# A nanobody against a THUMP domain

The target is the THUMP domain of a probable tRNA sulfurtransferase from Natranaerobius thermophilus: TRVLDRVTRVFGIETVSPAVKVESDLEVIKKTALQVFKNHMDSISPQNQVSFKVDCRRADKLFSKNSMEMNQILGAHILDHVPGLKVDVKQPQILLQVEIREDGTYIFTEK

The starting nanobody, numbered sequentially rather than by an antibody scheme: QWQLVESGGGLVQAGGSLRLSCTASGFTFIDNYMGWYRQTAGNEREWVAFILFAGNTMYADSVKGRFTISRDNAKNTVYLQMNSLKPEDTAVYYCAALDDDLIPESWGQGTPVTVSS

This is the structural model for those sequences.
Amino acid sequence: TRVLDRVTRVFGIETVSPAVKVESDLEVIKKTALQVFKNHMDSISPQNQVSFKVDCRRADKLFSKNSMEMNQILGAHILDHVPGLKVDVKQPQILLQVEIREDGTYIFTEK
Amino acid sequence: QWQLVESGGGLVQAGGSLRLSCTASGFTFIDNYMGWYRQTAGNEREWVAFILFAGNTMYADSVKGRFTISRDNAKNTVYLQMNSLKPEDTAVYYCAALDDDLIPESWGQGTPVTVSS
Repeated sequence: TRVLDRVTRVFGIETVSPAVKVESDLEVIKKTALQVFKNHMDSISPQNQVSFKVDCRRADKLFSKNSMEMNQILGAHILDHVPGLKVDVKQPQILLQVEIREDGTYIFTEK
Repeated sequence: QWQLVESGGGLVQAGGSLRLSCTASGFTFIDNYMGWYRQTAGNEREWVAFILFAGNTMYADSVKGRFTISRDNAKNTVYLQMNSLKPEDTAVYYCAALDDDLIPESWGQGTPVTVSS
């Protein structure tokens, strides 16, 4: 069962939602990231304030924004459209992950 | 054309506080994100803090807990309250008006801050 354990224990699979794949366009990524985040918010118990972090990784070196810029842009976009949030880089309740690859951008959440 | 004017810089001892102000002339801030950047000699400008449409804030890790950005839309003014200042905070501080992709559209002329040990 070592092979099966390996397959079923892909990094993040037990702690992540299914990824949404979109084209690597800034406006599409912003819209999709917000929707993925809101869907995750709907799945957790209501709280007065929820902490989050955006973790963007860029495998596609041709994309015009670096990871820090993307973290800022997406973080600001989410803060501006979802009330009751704060950023917490150490222990976020919601981790929004964005992977910009040559074949598209994958967006998903992790608790 | 946007005109941003910073003030409040100066010389302060480590552990002290300063409050920077940035006032717009001839327009209103309400449709812009606002931010503070700083620049040390020989380096690129670095982000310090943003304040968004609804008043939410974002901070660089190096200043979290010590600096507070705020805005007064009625006065077209953005503030940076800097507490527990360290010598490494020494820089020229710039105010910027930004679009919602965090691209600066206008800059102030800068206000120098020196923190002595």

The site is a helical surface of the target, made up of nonpolar L26, I73, A76 and L79, polar Q72 and H77, and charged E27, K30 and D80. All structures and binding effects here come from computation, not from measurement. Each mutant is made from, and compared with, the parent, meaning the best design so far. Substitutions are always in the binder.

## The CDR2 and CDR3 loops

Problem: What does L52V, in CDR2, do to binding?

Solution: The mutant is predicted to bind more weakly. The parent's L52 rests against target A76 and L79. Valine is shorter and may not reach this nonpolar patch, though the mutant cannot be placed reliably on the target.

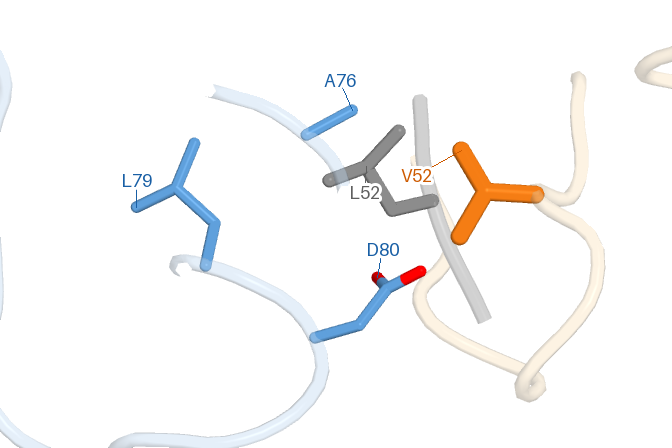
L52V beside target A76, L79 and D80, with the old side chain in gray, the new one in orange and target residues in blue. Only one of the repeated predictions is pictured each time, with dashes for its possible hydrogen bonds; the text goes by what most predictions agree on, which may be fewer bonds.

Problem: How does D101W, in CDR3, compare with the parent?

Solution: Weaker binding is predicted. Binder D101 forms a salt bridge with target K30 while lying near the like charge of target E27. Tryptophan removes both attraction and repulsion, and its bulk may be hard to accommodate. Its own contacts are uncertain.

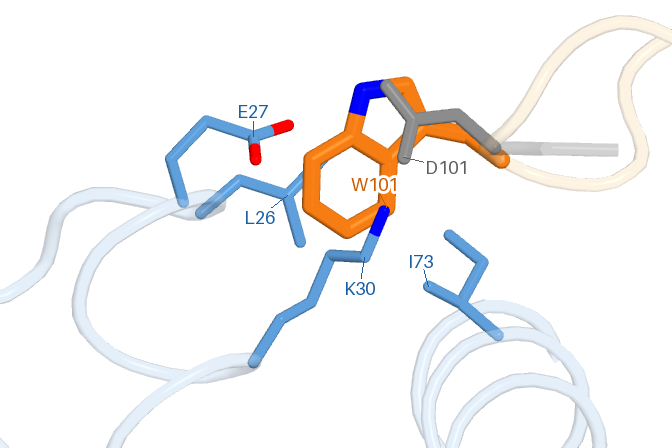
D101W laid onto the parent's pose, with target L26, E27, K30 and I73.

Problem: What happens when L52M puts a flexible side chain in CDR2?

Solution: This mutant is expected to bind more weakly, and it has no dependable pose. Methionine is nonpolar and similar in size to leucine, so the fit against target A76 and L79 may depend on leucine's branched shape.

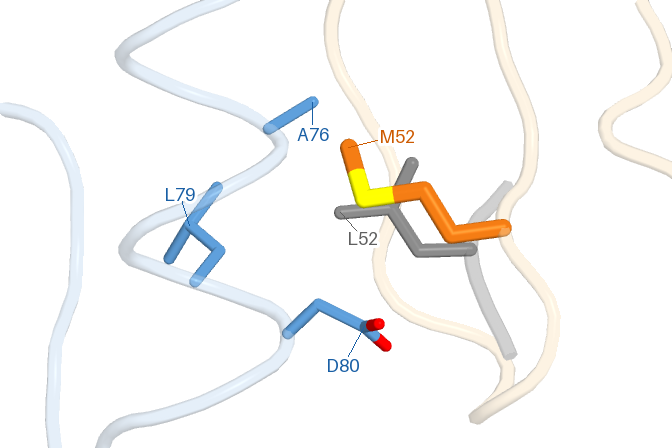
L52M near target A76, L79 and D80.

Problem: And an aromatic ring at the same position, L52Y?

Solution: Predicted binding is again weaker. Where the ring would settle is unclear, but it may be too large for the space leucine fills beside target A76 and L79. The parent keeps L52.

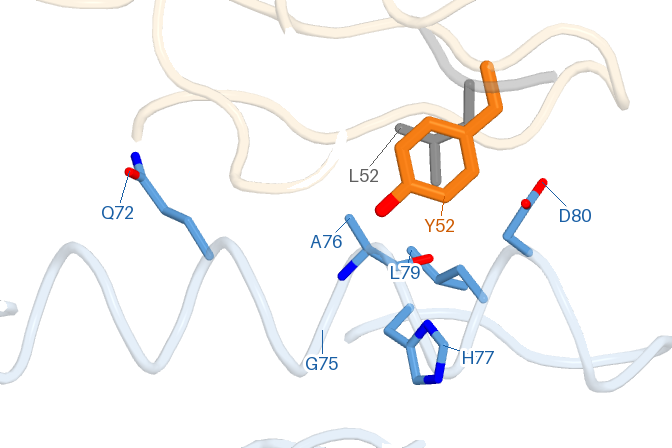
L52Y overlaid on the parent's pose, among target residues including Q72, A76, L79 and D80.

Problem: What is the effect of adding a hydroxyl in CDR2 with F53Y?

Solution: The mutant is modelled as binding more weakly. The binder's F53 ring lies against target D80. Tyrosine keeps that ring, and without a trustworthy structure the cost of its hydroxyl is unexplained.

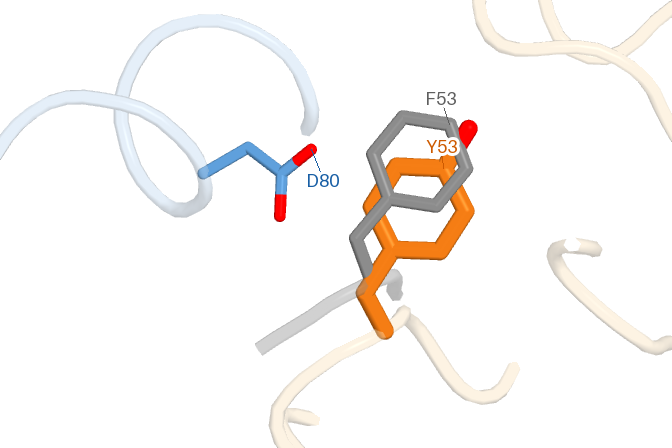
F53Y next to target D80.

Problem: How does CDR2 respond to a much larger side chain, A54Y?

Solution: Binding is predicted to weaken. Binder A54 only grazes target D80, so there is little direct contact to lose. Tyrosine might crowd the loop or the target, but its placement is unresolved.

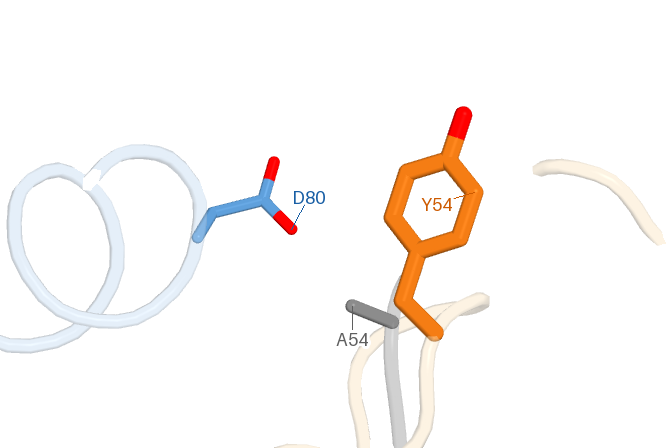
A54Y laid onto the parent's pose, beside target D80.

Problem: Does shifting a side-chain branch in CDR3, with I103L, matter?

Solution: The mutant is predicted to bind more weakly. Binder I103 makes only glancing contact with target K65, and the leucine version has no reliable pose, so contacts do not account for the result.

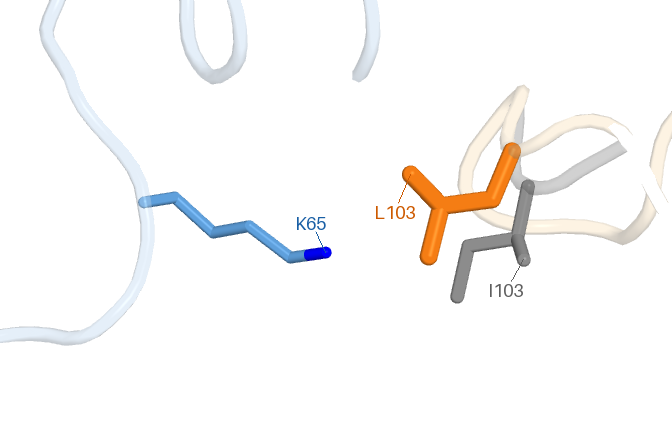
I103L superimposed on the parent's pose, with target K65.

Problem: What follows from replacing a CDR3 acid with its amide, D100N?

Solution: Computed binding is weaker. Binder D100 pairs with the positive charge of target K30. The mutant's arrangement is uncertain, but neutral asparagine cannot form a salt bridge, which is the likely cost.

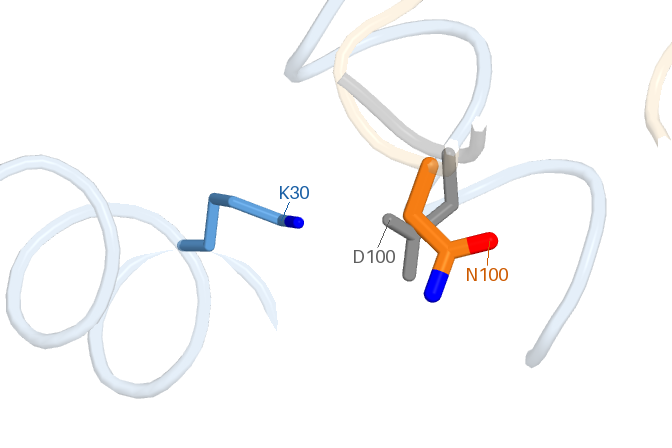
D100N near target K30.

Problem: How does M58Y, in CDR2, fare?

Solution: It is expected to bind more weakly, so the starting design remains the parent. Binder M58 lies along target Q72 and A76. A rigid ring may follow that surface less well than a flexible chain, although no firm pose is available to show it.

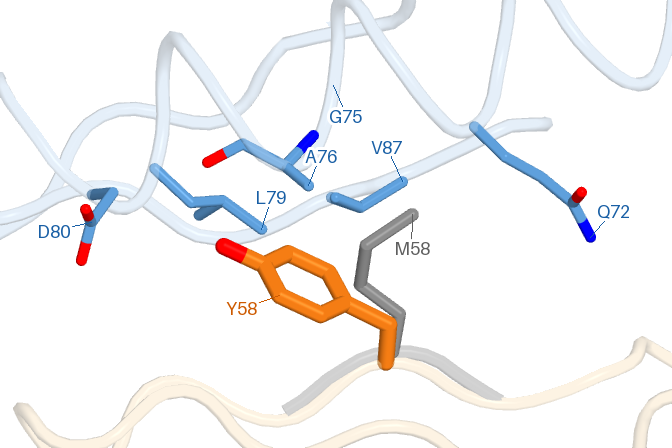
M58Y overlaid on the parent's pose, with target residues including Q72, A76, L79 and V87.

## CDR3 positions 101 to 103

Problem: What does the acid-to-amide substitution D101N do?

Solution: The mutant is predicted to bind more tightly and becomes the parent. Aspartate attracts target K30 but sits close to negatively charged target E27. Asparagine gives up the salt bridge, hydrogen-bonds to both residues and also rests against target L26. Turning a repulsion into a hydrogen bond probably explains why the same exchange helps here and hurts at binder position 100.

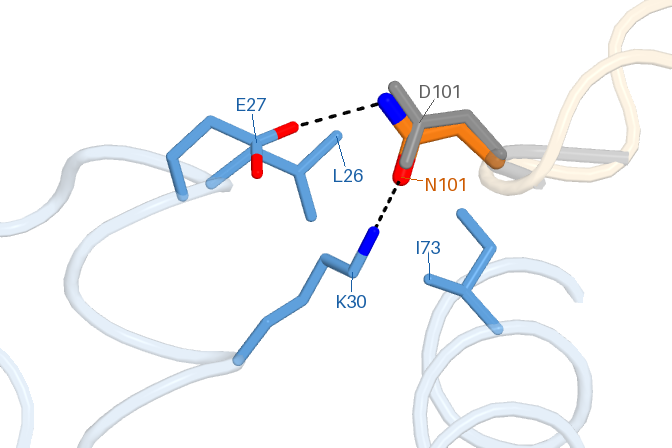
D101N among target L26, E27, K30 and I73.

Problem: What about a polar ring next door, L102H?

Solution: Far weaker binding is predicted. Binder L102 nestles against target Q72 and I73. Histidine's contacts cannot be assigned with confidence, but its polar ring is probably a poor replacement for leucine against a nonpolar residue such as I73.

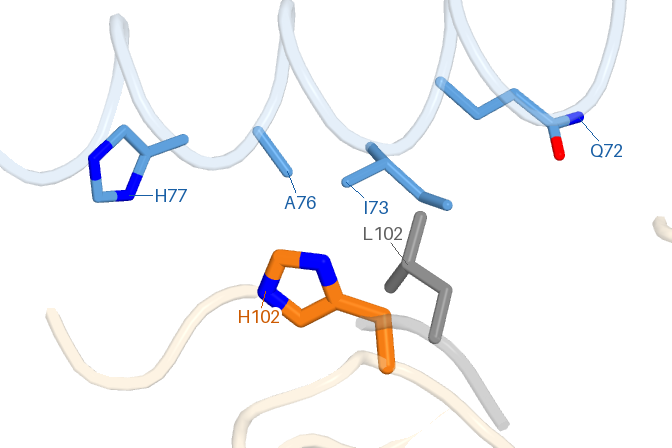
L102H laid onto the parent's pose, with target Q72, I73, A76 and H77.

Problem: How does a positive charge, introduced by I103K, affect the design?

Solution: This mutant is predicted to bind more tightly, and the parent now carries D101N+I103K. Isoleucine just brushes target K65, while lysine makes no lasting contact with the target. Lysine may suit a solvent-facing position, but the contacts do not explain the gain.

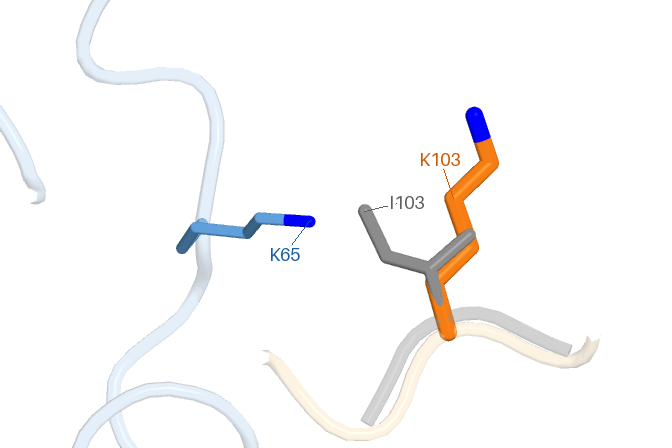
I103K shown with target K65.

Problem: What happens when N101S shortens the side chain?

Solution: Modelled binding is weaker. Like asparagine, serine hydrogen-bonds to target E27 and K30, but it loses the packing against target L26. That suggests asparagine contributes through its size as well as its polar groups.

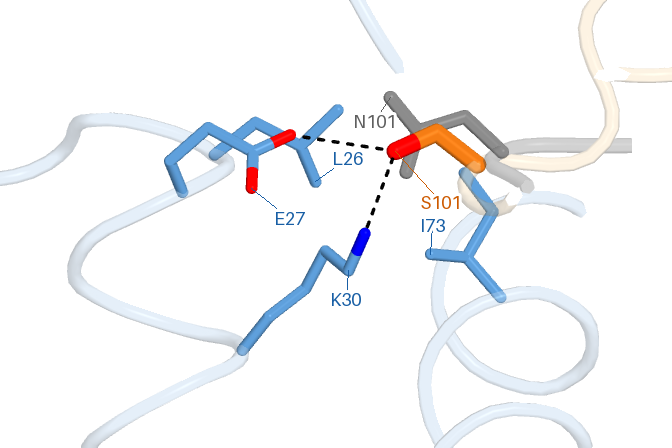
N101S with target L26, E27, K30 and I73.

Problem: And a large nonpolar side chain there, N101F?

Solution: The mutant is predicted to bind far more weakly. Phenylalanine spreads over target L26, E27, K30 and I73 but cannot make asparagine's hydrogen bonds. Elsewhere, binder Y33 loses its hydrogen bond to target D80. Broader packing apparently does not repay these polar losses, and N101 stays.

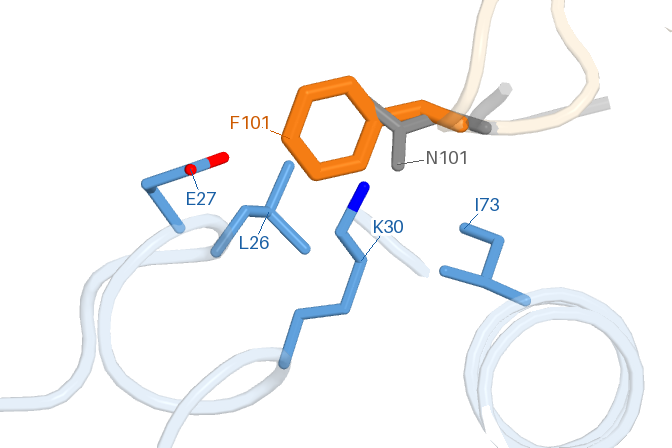
N101F amid target L26, E27, K30 and I73.

## CDR1 and CDR2 around target D80

Problem: What does exchanging aromatic side chains in CDR1, with Y33W, do?

Solution: It weakens predicted binding. Binder Y33 both leans on target D80 and hydrogen-bonds to it. Tryptophan lies against target A76 and D80, and binder L102 gains contact with A76, but the hydrogen bond is gone. That bond seems to be worth more than the added packing.

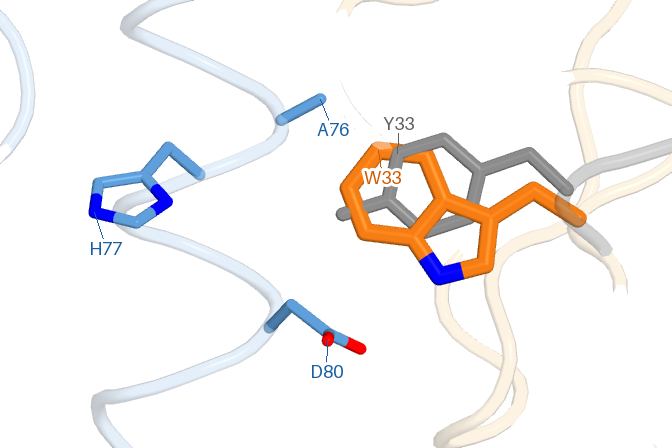
Y33W beside target A76, H77 and D80.

Problem: How does F53R, in CDR2, compare with the parent?

Solution: Tighter binding is predicted, and the substitution is carried forward. In the parent, F53 rests on target D80 and forms a backbone hydrogen bond with it. Arginine makes a salt bridge instead. An opposite charge plausibly suits this acid better than the ring of either phenylalanine or tyrosine.

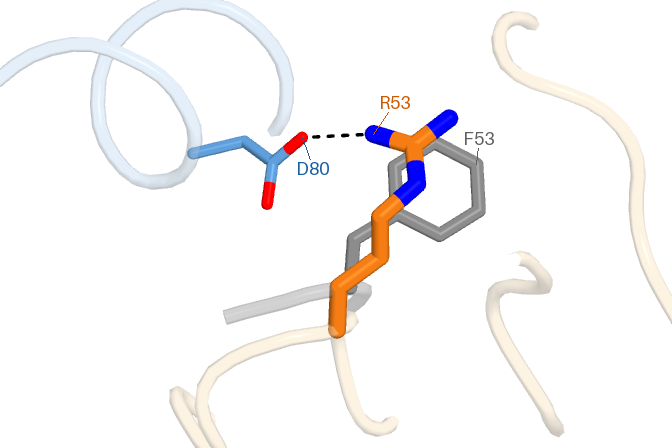
F53R next to target D80.

Problem: What is the effect of arginine in CDR1, Y33R?

Solution: The mutant is expected to bind far more weakly, and no dependable pose emerges. It gives up the tyrosine that supplies packing and a hydrogen bond to target D80. With binder R53 already paired to that acid, another arginine may add repulsion while failing to reproduce tyrosine's geometry.

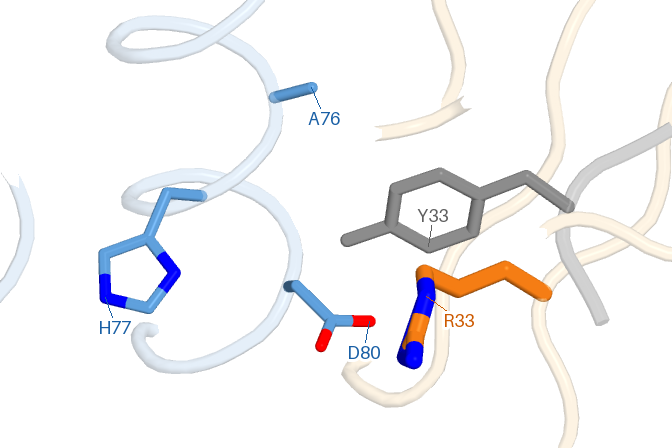
Y33R near target A76, H77 and D80.

## The whole interface

The best design of the series carries F53R+D101N+I103K. It is predicted to bind far more tightly than the starting design, and its interface is modelled with confidence.

Its sequence: QWQLVESGGGLVQAGGSLRLSCTASGFTFIDNYMGWYRQTAGNEREWVAFILRAGNTMYADSVKGRFTISRDNAKNTVYLQMNSLKPEDTAVYYCAALDDNLKPESWGQGTPVTVSS

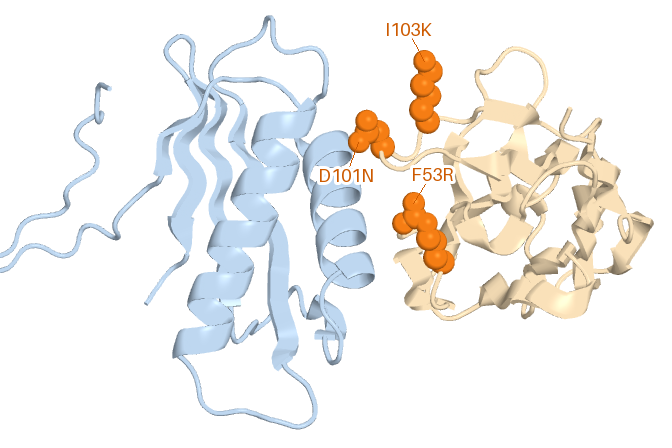
The final complex, with the target in pale blue, the binder in pale orange and the side chains of F53R+D101N+I103K as orange spheres.

The predictions favor a binder that matches each charged part of this site individually. Target D80 is best served by a hydrogen bond from binder Y33 and a salt bridge from binder R53. Near target K30, an acid is preferred at binder position 100. Position 101 also faces target E27 and L26, and favors neutral asparagine, which can both hydrogen-bond and pack. Lysine is preferred at position 103, for reasons the contacts leave open.

Across target Q72, I73, A76 and L79, the predictions favor keeping the binder's nonaromatic, nonpolar L52, M58 and L102. Binder W47 and N56 also touch this surface, but are not varied here. They weigh against rings at binder positions 52, 54, 58, 101 and 102, against shortening or unbranching L52, and against trading the hydrogen bonds of Y33 or N101 for extra packing.